# Designing a minibinder against a bacterial universal stress protein

The target is a bacterial universal stress protein.

Target sequence: MEYKKALIIIRNKDYALDGMRSALGLAVENMYSYAHLLDTEIDKLDDNNQDRLEMLRDMEGEVYTNVQSNVDQNGLEFMSIEELGEKLREMDVIVPYGII

Starting binder sequence: GKRAEKIRELIDLLAELTERLKAGEDPEAVLDEYEEKLKKFFEENPDIFGKNAEAKAKEMREVYEEIVKLLQ

Structure prediction before any mutation:
């Protein structure tokens, strides 16, 4: 399996941490791996999940969101819905919420 | 191991779905097909994905329905 890019779509706050962990899991499998918190606000990340975000970024992944509070509170990267559409077309696999 | 193998099989299935949606196939027809495939896949692997296969497949389909508008 030679998939290069994966994007995890998170639409439910209850699965947000699972979705971010899934993105990191795919990055460990040699994919460029991203997540997007789409219209989904989350709480302040604890230290463990902040570490996971940093590990994902070290592997050239990212966690995006279109919700400004997620950017302000957790330092996530802003990506509008229009930009998400363009990003999705670049992905080899689109994965709704955390499954790993 | 078995877990890694099944996750790879799931990713293969989702990559196929992604390709078909990006190709502009009828989203409702494609998603009807893949919701059933996902449900069956999760039902066959409860030790990895849990007991809520139908609900999980339906939730995944609902997210795809939302983002397919961005793909087309």
């Amino acid at each position: 399996m030679e998939y290069k890019k994966a994007l995890i779509i998170i639409r439910n706050k209850d699965y947000a941490l699972d979705g971010m962990r899934s993105a990191l899991g795919l990055a460990v499998e040699n994919m460029y791996s991203y997540a997007h918190l789409l219209d989904t606000e989350i709480d302040k990340l604890d230290d463990n999940n902040q570490d996971r975000l940093e590990m994902l970024r070290d592997m050239e992944g990212e966690v995006y969101t279109n919700v400004q509070s997620n950017v302000d509170q957790n330092g996530l990267e802003f990506m509008s819905i229009e930009e998400l559409g363009e990003k999705l077309r670049e992905m080899d696999v689109i994965v709704p919420y955390g499954i790993i | 191991g078995k877990r890694a193998e099944k996750i790879r099989e799931l990713i293969d299935l989702l990559a196929e779905l992604t390709e078909r949606l990006k190709a502009g196939e009828d989203p409702e027809a494609v998603l009807d097909e893949y919701e059933e495939k996902l449900k069956k896949f999760f039902e066959e692997n409860p030790d990895i994905f849990g007991k809520n296969a139908e609900a999980k497949a339906k939730e995944m389909r609902e997210v795809y329905e939302e983002i397919v508008k961005l793909l087309q």

All structures here are computed, and each outcome reflects a prediction about the interface rather than a measured affinity.

## Trial 1: Glu66→Tyr

Glu66, in the binder's third helix, packs against target Arg11 and forms a salt bridge with it, while lying near the like-charged Asp39. What does tyrosine do here?

Result: The variant is expected to be a much weaker binder, and no reliable bound arrangement emerges. Losing the charge pairing while adding a bulky ring probably outweighs any relief from repulsion. Glu66 stays.

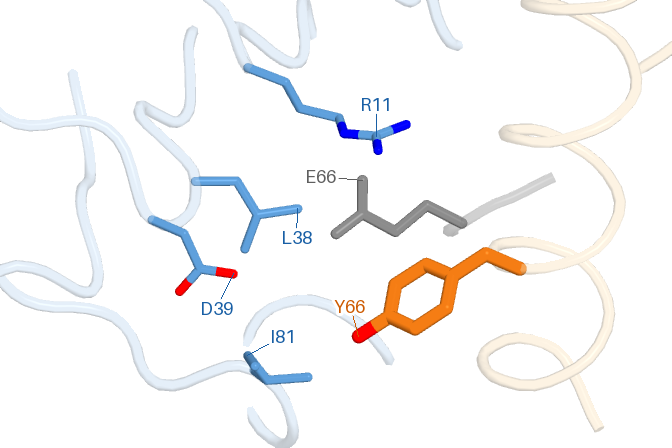
Glu66→Tyr beside target Arg11, Leu38, Asp39 and Ile81, with the old side chain gray, the new one orange and target residues blue, as in all close-ups. Dashes in these pictures mark polar contacts in a single prediction; only those that persist from model to model count as bonds in the text.

## Trial 2: Ile7→Thr

In the binder's first helix, Ile7 rests against target Ile100. How does the smaller, more polar threonine compare?

Result: The modelled interface improves. Threonine touches the same residue, so the contacts do not explain the gain, though a large hydrophobic side chain seems unnecessary here. The Thr7 variant becomes the parent sequence, on which further substitutions are made.

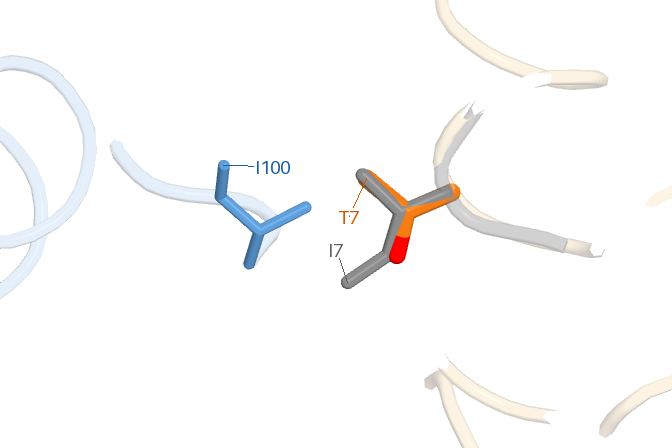
Ile7→Thr next to target Ile100.

## Trial 3: Leu70→Tyr

Leu70, near the end of the binder's third helix, lies against target Leu84 and Leu88. What follows if it becomes tyrosine?

Result: A weaker binder is expected. Tyr70 contacts target Ile81 and Gly85 instead and makes a backbone hydrogen bond to Arg89, while binder Leu71 loses its contacts with that arginine. The ring may be too large to settle against the two leucines. Leu70 is retained.

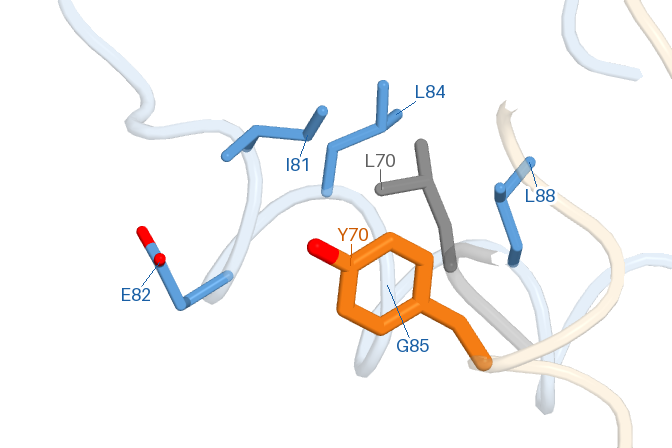
Leu70→Tyr with target Ile81, Glu82, Leu84, Gly85 and Leu88.

## Trial 4: Asp12→Lys, Leu17→Ile and Pro46→Glu

Binder Asp12, in the first helix, packs and hydrogen-bonds with target Tyr3. Leu17 in that helix and Pro46 in the second have no consistent target contact. How do the three substitutions fare together?

Result: This variant is expected to be a stronger binder and becomes the parent sequence. Lys12 only grazes Tyr3, and the other two new residues make no lasting contact. Binder Ile67, Leu70 and Leu71 gain packing on target Leu88, Gly85 and Ile94, respectively, although Ile67 leaves target Ile9 and Gln72 loses a backbone hydrogen bond to Arg89. The benefit may be indirect, and no single substitution can be credited.

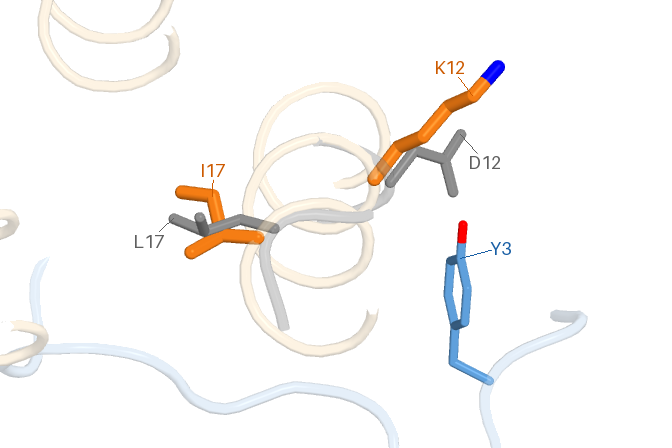
Asp12→Lys and Leu17→Ile, shown with target Tyr3.

## Trial 5: Thr7→Lys, Thr18→Ile and Tyr64→Leu

Binder Thr7 touches target Ile100. Thr18, in the first helix, packs on target Asp92, Val93 and Ile94, and Tyr64, in the third, on Ile94 and Pro96. Both hydrogen-bond to the Ile94 backbone. What happens when all three change?

Result: The modelled interface deteriorates sharply. Lys7 keeps its contact and adds a hydrogen bond to the Ile100 backbone, but Ile18 touches only Ile94 and Leu64 only Pro96. Neither has a hydroxyl to bond with the target strand, a plausible cause that this combination cannot isolate. The parent sequence stands.

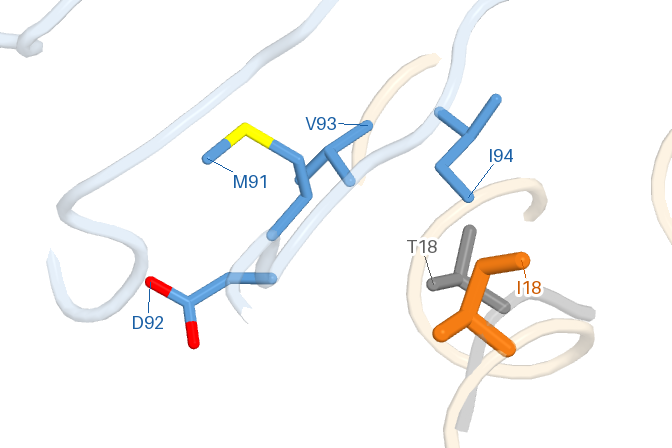
Thr18→Ile alongside target Met91, Asp92, Val93 and Ile94.

## Trial 6: Glu19→Gln

Glu19, in the binder's first helix, has no persistent contact with the target. Does removing its charge matter?

Result: The modelled interface is essentially unchanged. Gln19 merely brushes target Tyr3 and Asp92, suggesting a position too peripheral for this charge to count. Glu19 remains.

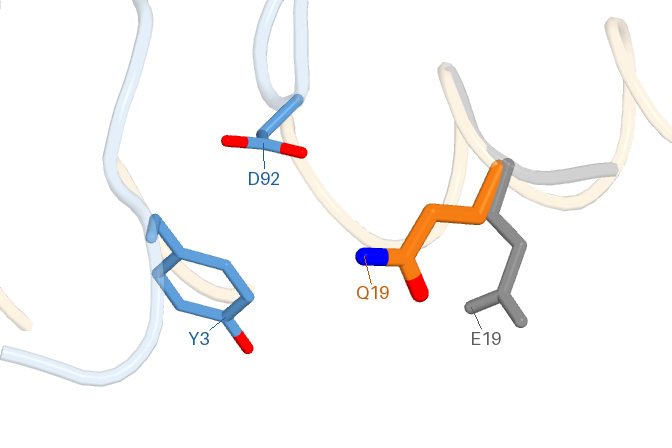
Glu19→Gln near target Tyr3 and Asp92.

## Trial 7: Ile67→Val

From the binder's third helix, Ile67 packs against target Leu88 and Ile94. What is the effect of one carbon fewer?

Result: Predicted binding stays about level. Valine, also branched and hydrophobic, reaches both residues, which apparently suffices even though binder Leu70 loses some contacts. The parent sequence keeps Ile67.

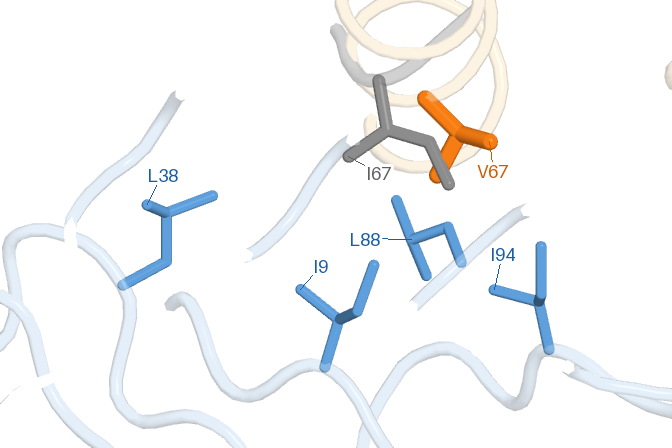
Ile67→Val among target Ile9, Leu38, Leu88 and Ile94.

## Trial 8: Leu14→His

Leu14, in the binder's first helix, sits on Val95 of a target strand. How does histidine fare there?

Result: The variant is expected to be a weaker binder. His14 still touches Val95, but binder Ile11 and Ala15 lose target Tyr3, and Ile67 trades target Leu88 for Ile9. A polar ring probably suits this nonpolar surface poorly and disturbs nearby packing. Leu14 stays.

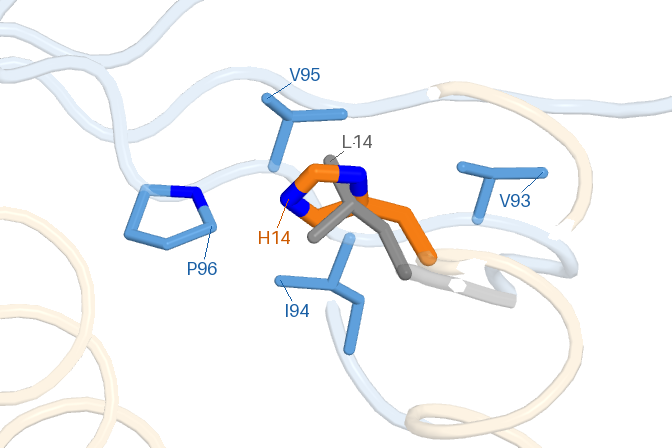
Leu14→His against target Val93, Ile94, Val95 and Pro96.

## Trial 9: Tyr64→Lys

Binder Tyr64 covers target Ile94 and Pro96 and hydrogen-bonds to the Ile94 backbone. What does lysine do in its place?

Result: The modelled interface deteriorates severely, leaving the binder without a dependable placement. A flexible, charged chain probably cannot replace a ring that both covers a hydrophobic patch and positions a hydrogen bond. Tyr64 is kept.

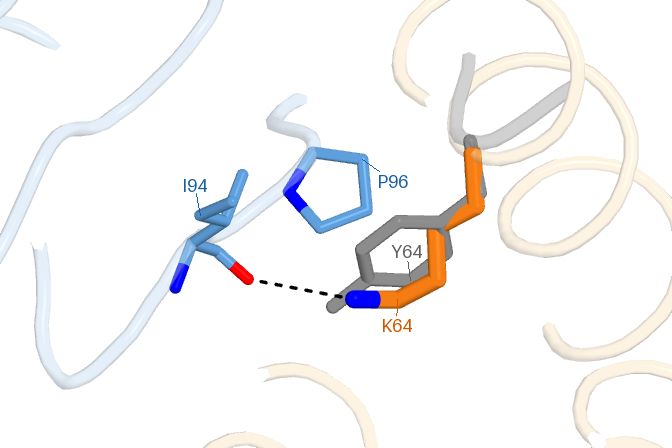
Tyr64→Lys with target Ile94 and Pro96.

## Trial 10: Ile11→Val

Ile11, in the binder's first helix, contacts target Tyr3, Leu26 and Val93. Does shortening it make a difference?

Result: The variant is expected to bind about as well as the parent sequence. Val11 no longer reaches Leu26 but keeps the other two contacts, so that extra reach appears dispensable. Ile11 is carried forward.

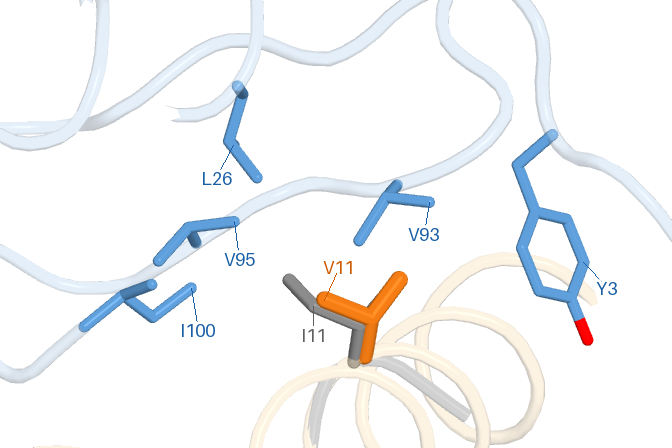
Ile11→Val with target Tyr3, Leu26, Val93, Val95 and Ile100.

## Trial 11: Phe42→Val

Phe42, in the binder's second helix, makes only glancing contact with target Ile99. What happens when valine replaces the ring?

Result: The modelled interface holds roughly steady. Binder Val42 and Leu10 now pack on Ile99, while Thr7 loses target Ile100 and Glu59 loses target Tyr97. These gains and losses may cancel. Phe42 stays.

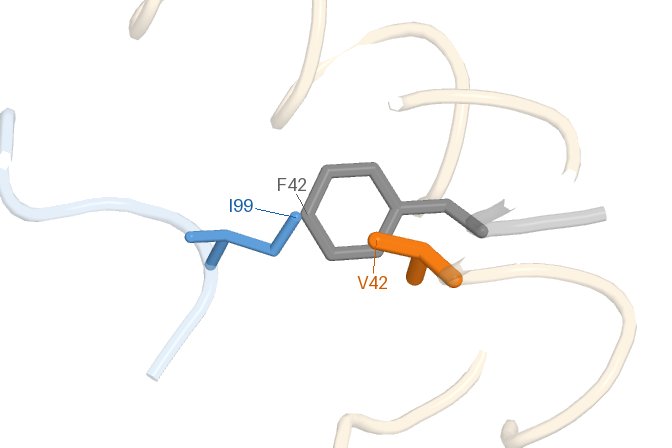
Phe42→Val beside target Ile99.

## Trial 12: Lys2→Arg

Lys2, at the start of the binder's first helix, has no regular partner on the target. How does arginine compare?

Result: Little changes in the modelled interface. Arg2 preserves the charge and likewise finds no partner, which probably explains the tie. The parent sequence retains Lys2.

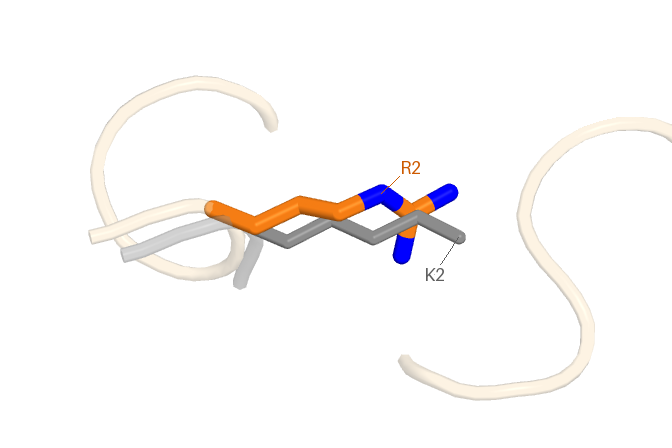
Lys2→Arg, with no target residue close enough to draw.

## Trial 13: Thr18→Ala, Leu70→Ile and Leu71→Asn

Binder Thr18 packs along target Asp92 to Ile94 and hydrogen-bonds to the Ile94 backbone. Leu70 now contacts target Ile81, Leu84, Gly85 and Leu88, with a backbone hydrogen bond to Arg89. Its neighbor Leu71 packs on target Leu88, Arg89 and Ile94. What do these substitutions do together?

Result: A far weaker binder is expected, with no trustworthy model of the complex. Alanine lacks the hydroxyl, isoleucine branches differently from leucine, and asparagine brings polarity to a largely hydrophobic patch. Any of these could contribute, and none is adopted.

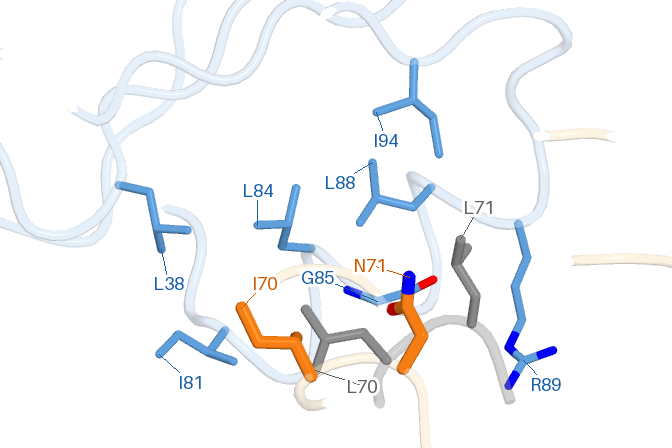
Leu70→Ile and Leu71→Asn, overlaid on the parent's pose, with target Leu38, Ile81, Leu84, Gly85, Leu88, Arg89 and Ile94.

## Trial 14: Ile11→Ser, Lys12→Thr and Leu14→Val

In the binder's first helix, Ile11 contacts target Tyr3, Leu26 and Val93, Lys12 grazes Tyr3, and Leu14 rests on Val95. How do three smaller side chains fare?

Result: The modelled interface deteriorates greatly. Ser11 only skims Leu26 and Val93, Thr12 has no stable contact, and Val14 packs on Val93 and Val95. Binder Ala15 also loses Tyr3, and Tyr64 its packing on target Ile94. Reduced hydrophobic coverage is a likely cause, though the individual effects are unresolved. The parent sequence is kept.

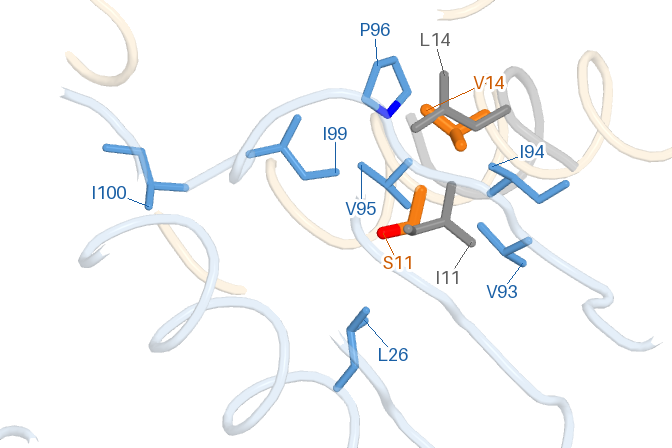
Ile11→Ser and Leu14→Val with target Leu26, Val93 to Pro96, Ile99 and Ile100.

## Trial 15: Leu14→Ser, Lys22→Arg and Leu71→Val

Binder Leu14 touches target Val95, and Leu71 touches Leu88, Arg89 and Ile94. Lys22, late in the binder's first helix, packs on target Arg89 and hydrogen-bonds to the backbones of Arg89 and Met91. What is the combined effect?

Result: This variant is expected to be a much weaker binder. Arg22 adds a hydrogen bond to the Leu88 backbone and a salt bridge with target Asp92. Ser14 still touches Val95, but Val71 misses Ile94, and binder Ile11 shifts from target Tyr3 and Val93 to Val95. The new polar contacts may fail to offset the shrinking of two leucines, though arginine's own effect is unknown. None is carried forward.

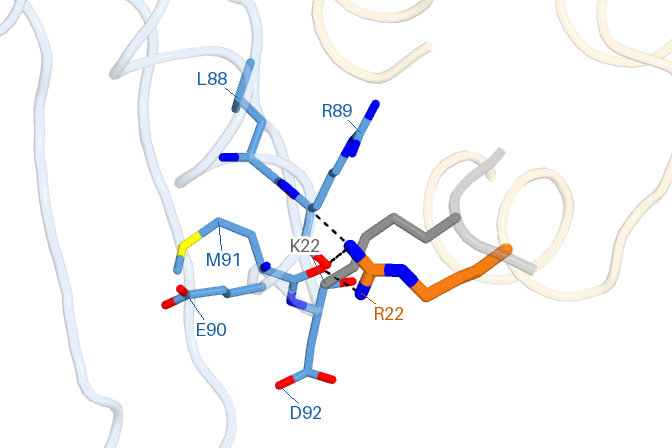
Lys22→Arg with target Leu88 to Asp92, the parent binder overlaid on the variant's pose.

## Trial 16: Ile11→Ala, Lys12→Pro and Leu71→Thr

Binder Ile11 packs on target Tyr3, Leu26 and Val93, Lys12 brushes Tyr3, and Leu71 contacts Leu88, Arg89 and Ile94. What follows from replacing all three?

Result: The binder shifts position and the modelled interface deteriorates markedly. Ala11 scarcely reaches Val93, and Pro12 makes no sustained contact. Thr71 keeps Leu88 and Arg89, adding a backbone hydrogen bond to the latter, but loses Ile94. Thinner packing and a proline that may distort the helix could both contribute. The parent sequence stands.

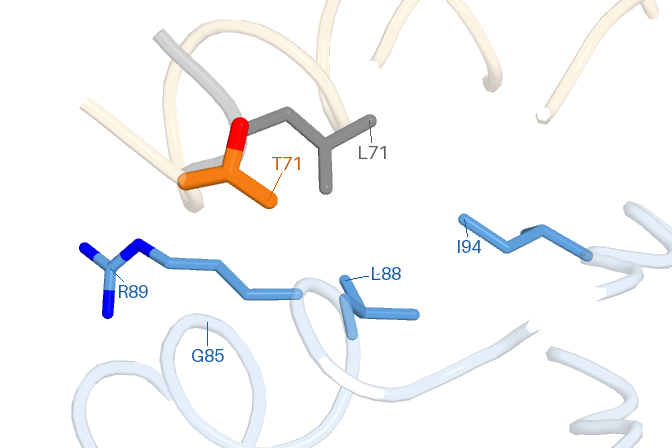
Leu71→Thr with target Gly85, Leu88, Arg89 and Ile94.

## The final design

The best design comes from trial 4 and carries Ile7→Thr, Asp12→Lys, Leu17→Ile and Pro46→Glu. Its interface is confidently modelled, and it is expected to be a stronger binder than the starting design.

Final sequence: GKRAEKTRELIKLLAEITERLKAGEDPEAVLDEYEEKLKKFFEENEDIFGKNAEAKAKEMREVYEEIVKLLQ

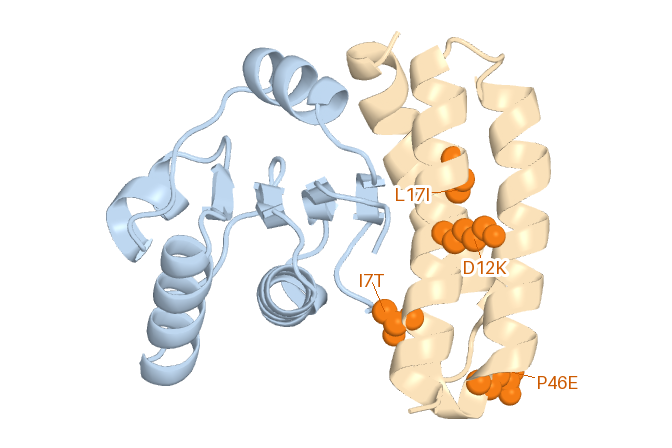
The final complex, with the target pale blue, the binder pale orange and side chains that differ from the start as orange spheres.

## What this target wants from a binder

The predictions favor two helices covering the target's Val93 to Pro96 strand and the helix bearing Leu84 and Leu88. Binder positions 11, 14, 67, 70 and 71 suit aliphatic side chains. Valine is tolerated at either 11 or 67, while leucine does best among the residues tried at 14, 70 and 71.

Around this packing, the favored design keeps binder Thr18 and Tyr64 hydrogen-bonded to the target's Ile94 backbone, Lys22 bonded to the Arg89 and Met91 backbones, and Glu66 paired with target Arg11. Single substitutions support Tyr64 and Glu66, whereas the evidence for Thr18 and Lys22 comes only from combinations. Threonine is preferred to isoleucine at binder position 7, and positions 2, 19 and 42 tolerate the changes tried.

The predictions argue against histidine at binder position 14, lysine at 64 and tyrosine at 66 or 70. They also disfavor shrinking several hydrophobic contact residues at once, even when new polar contacts form.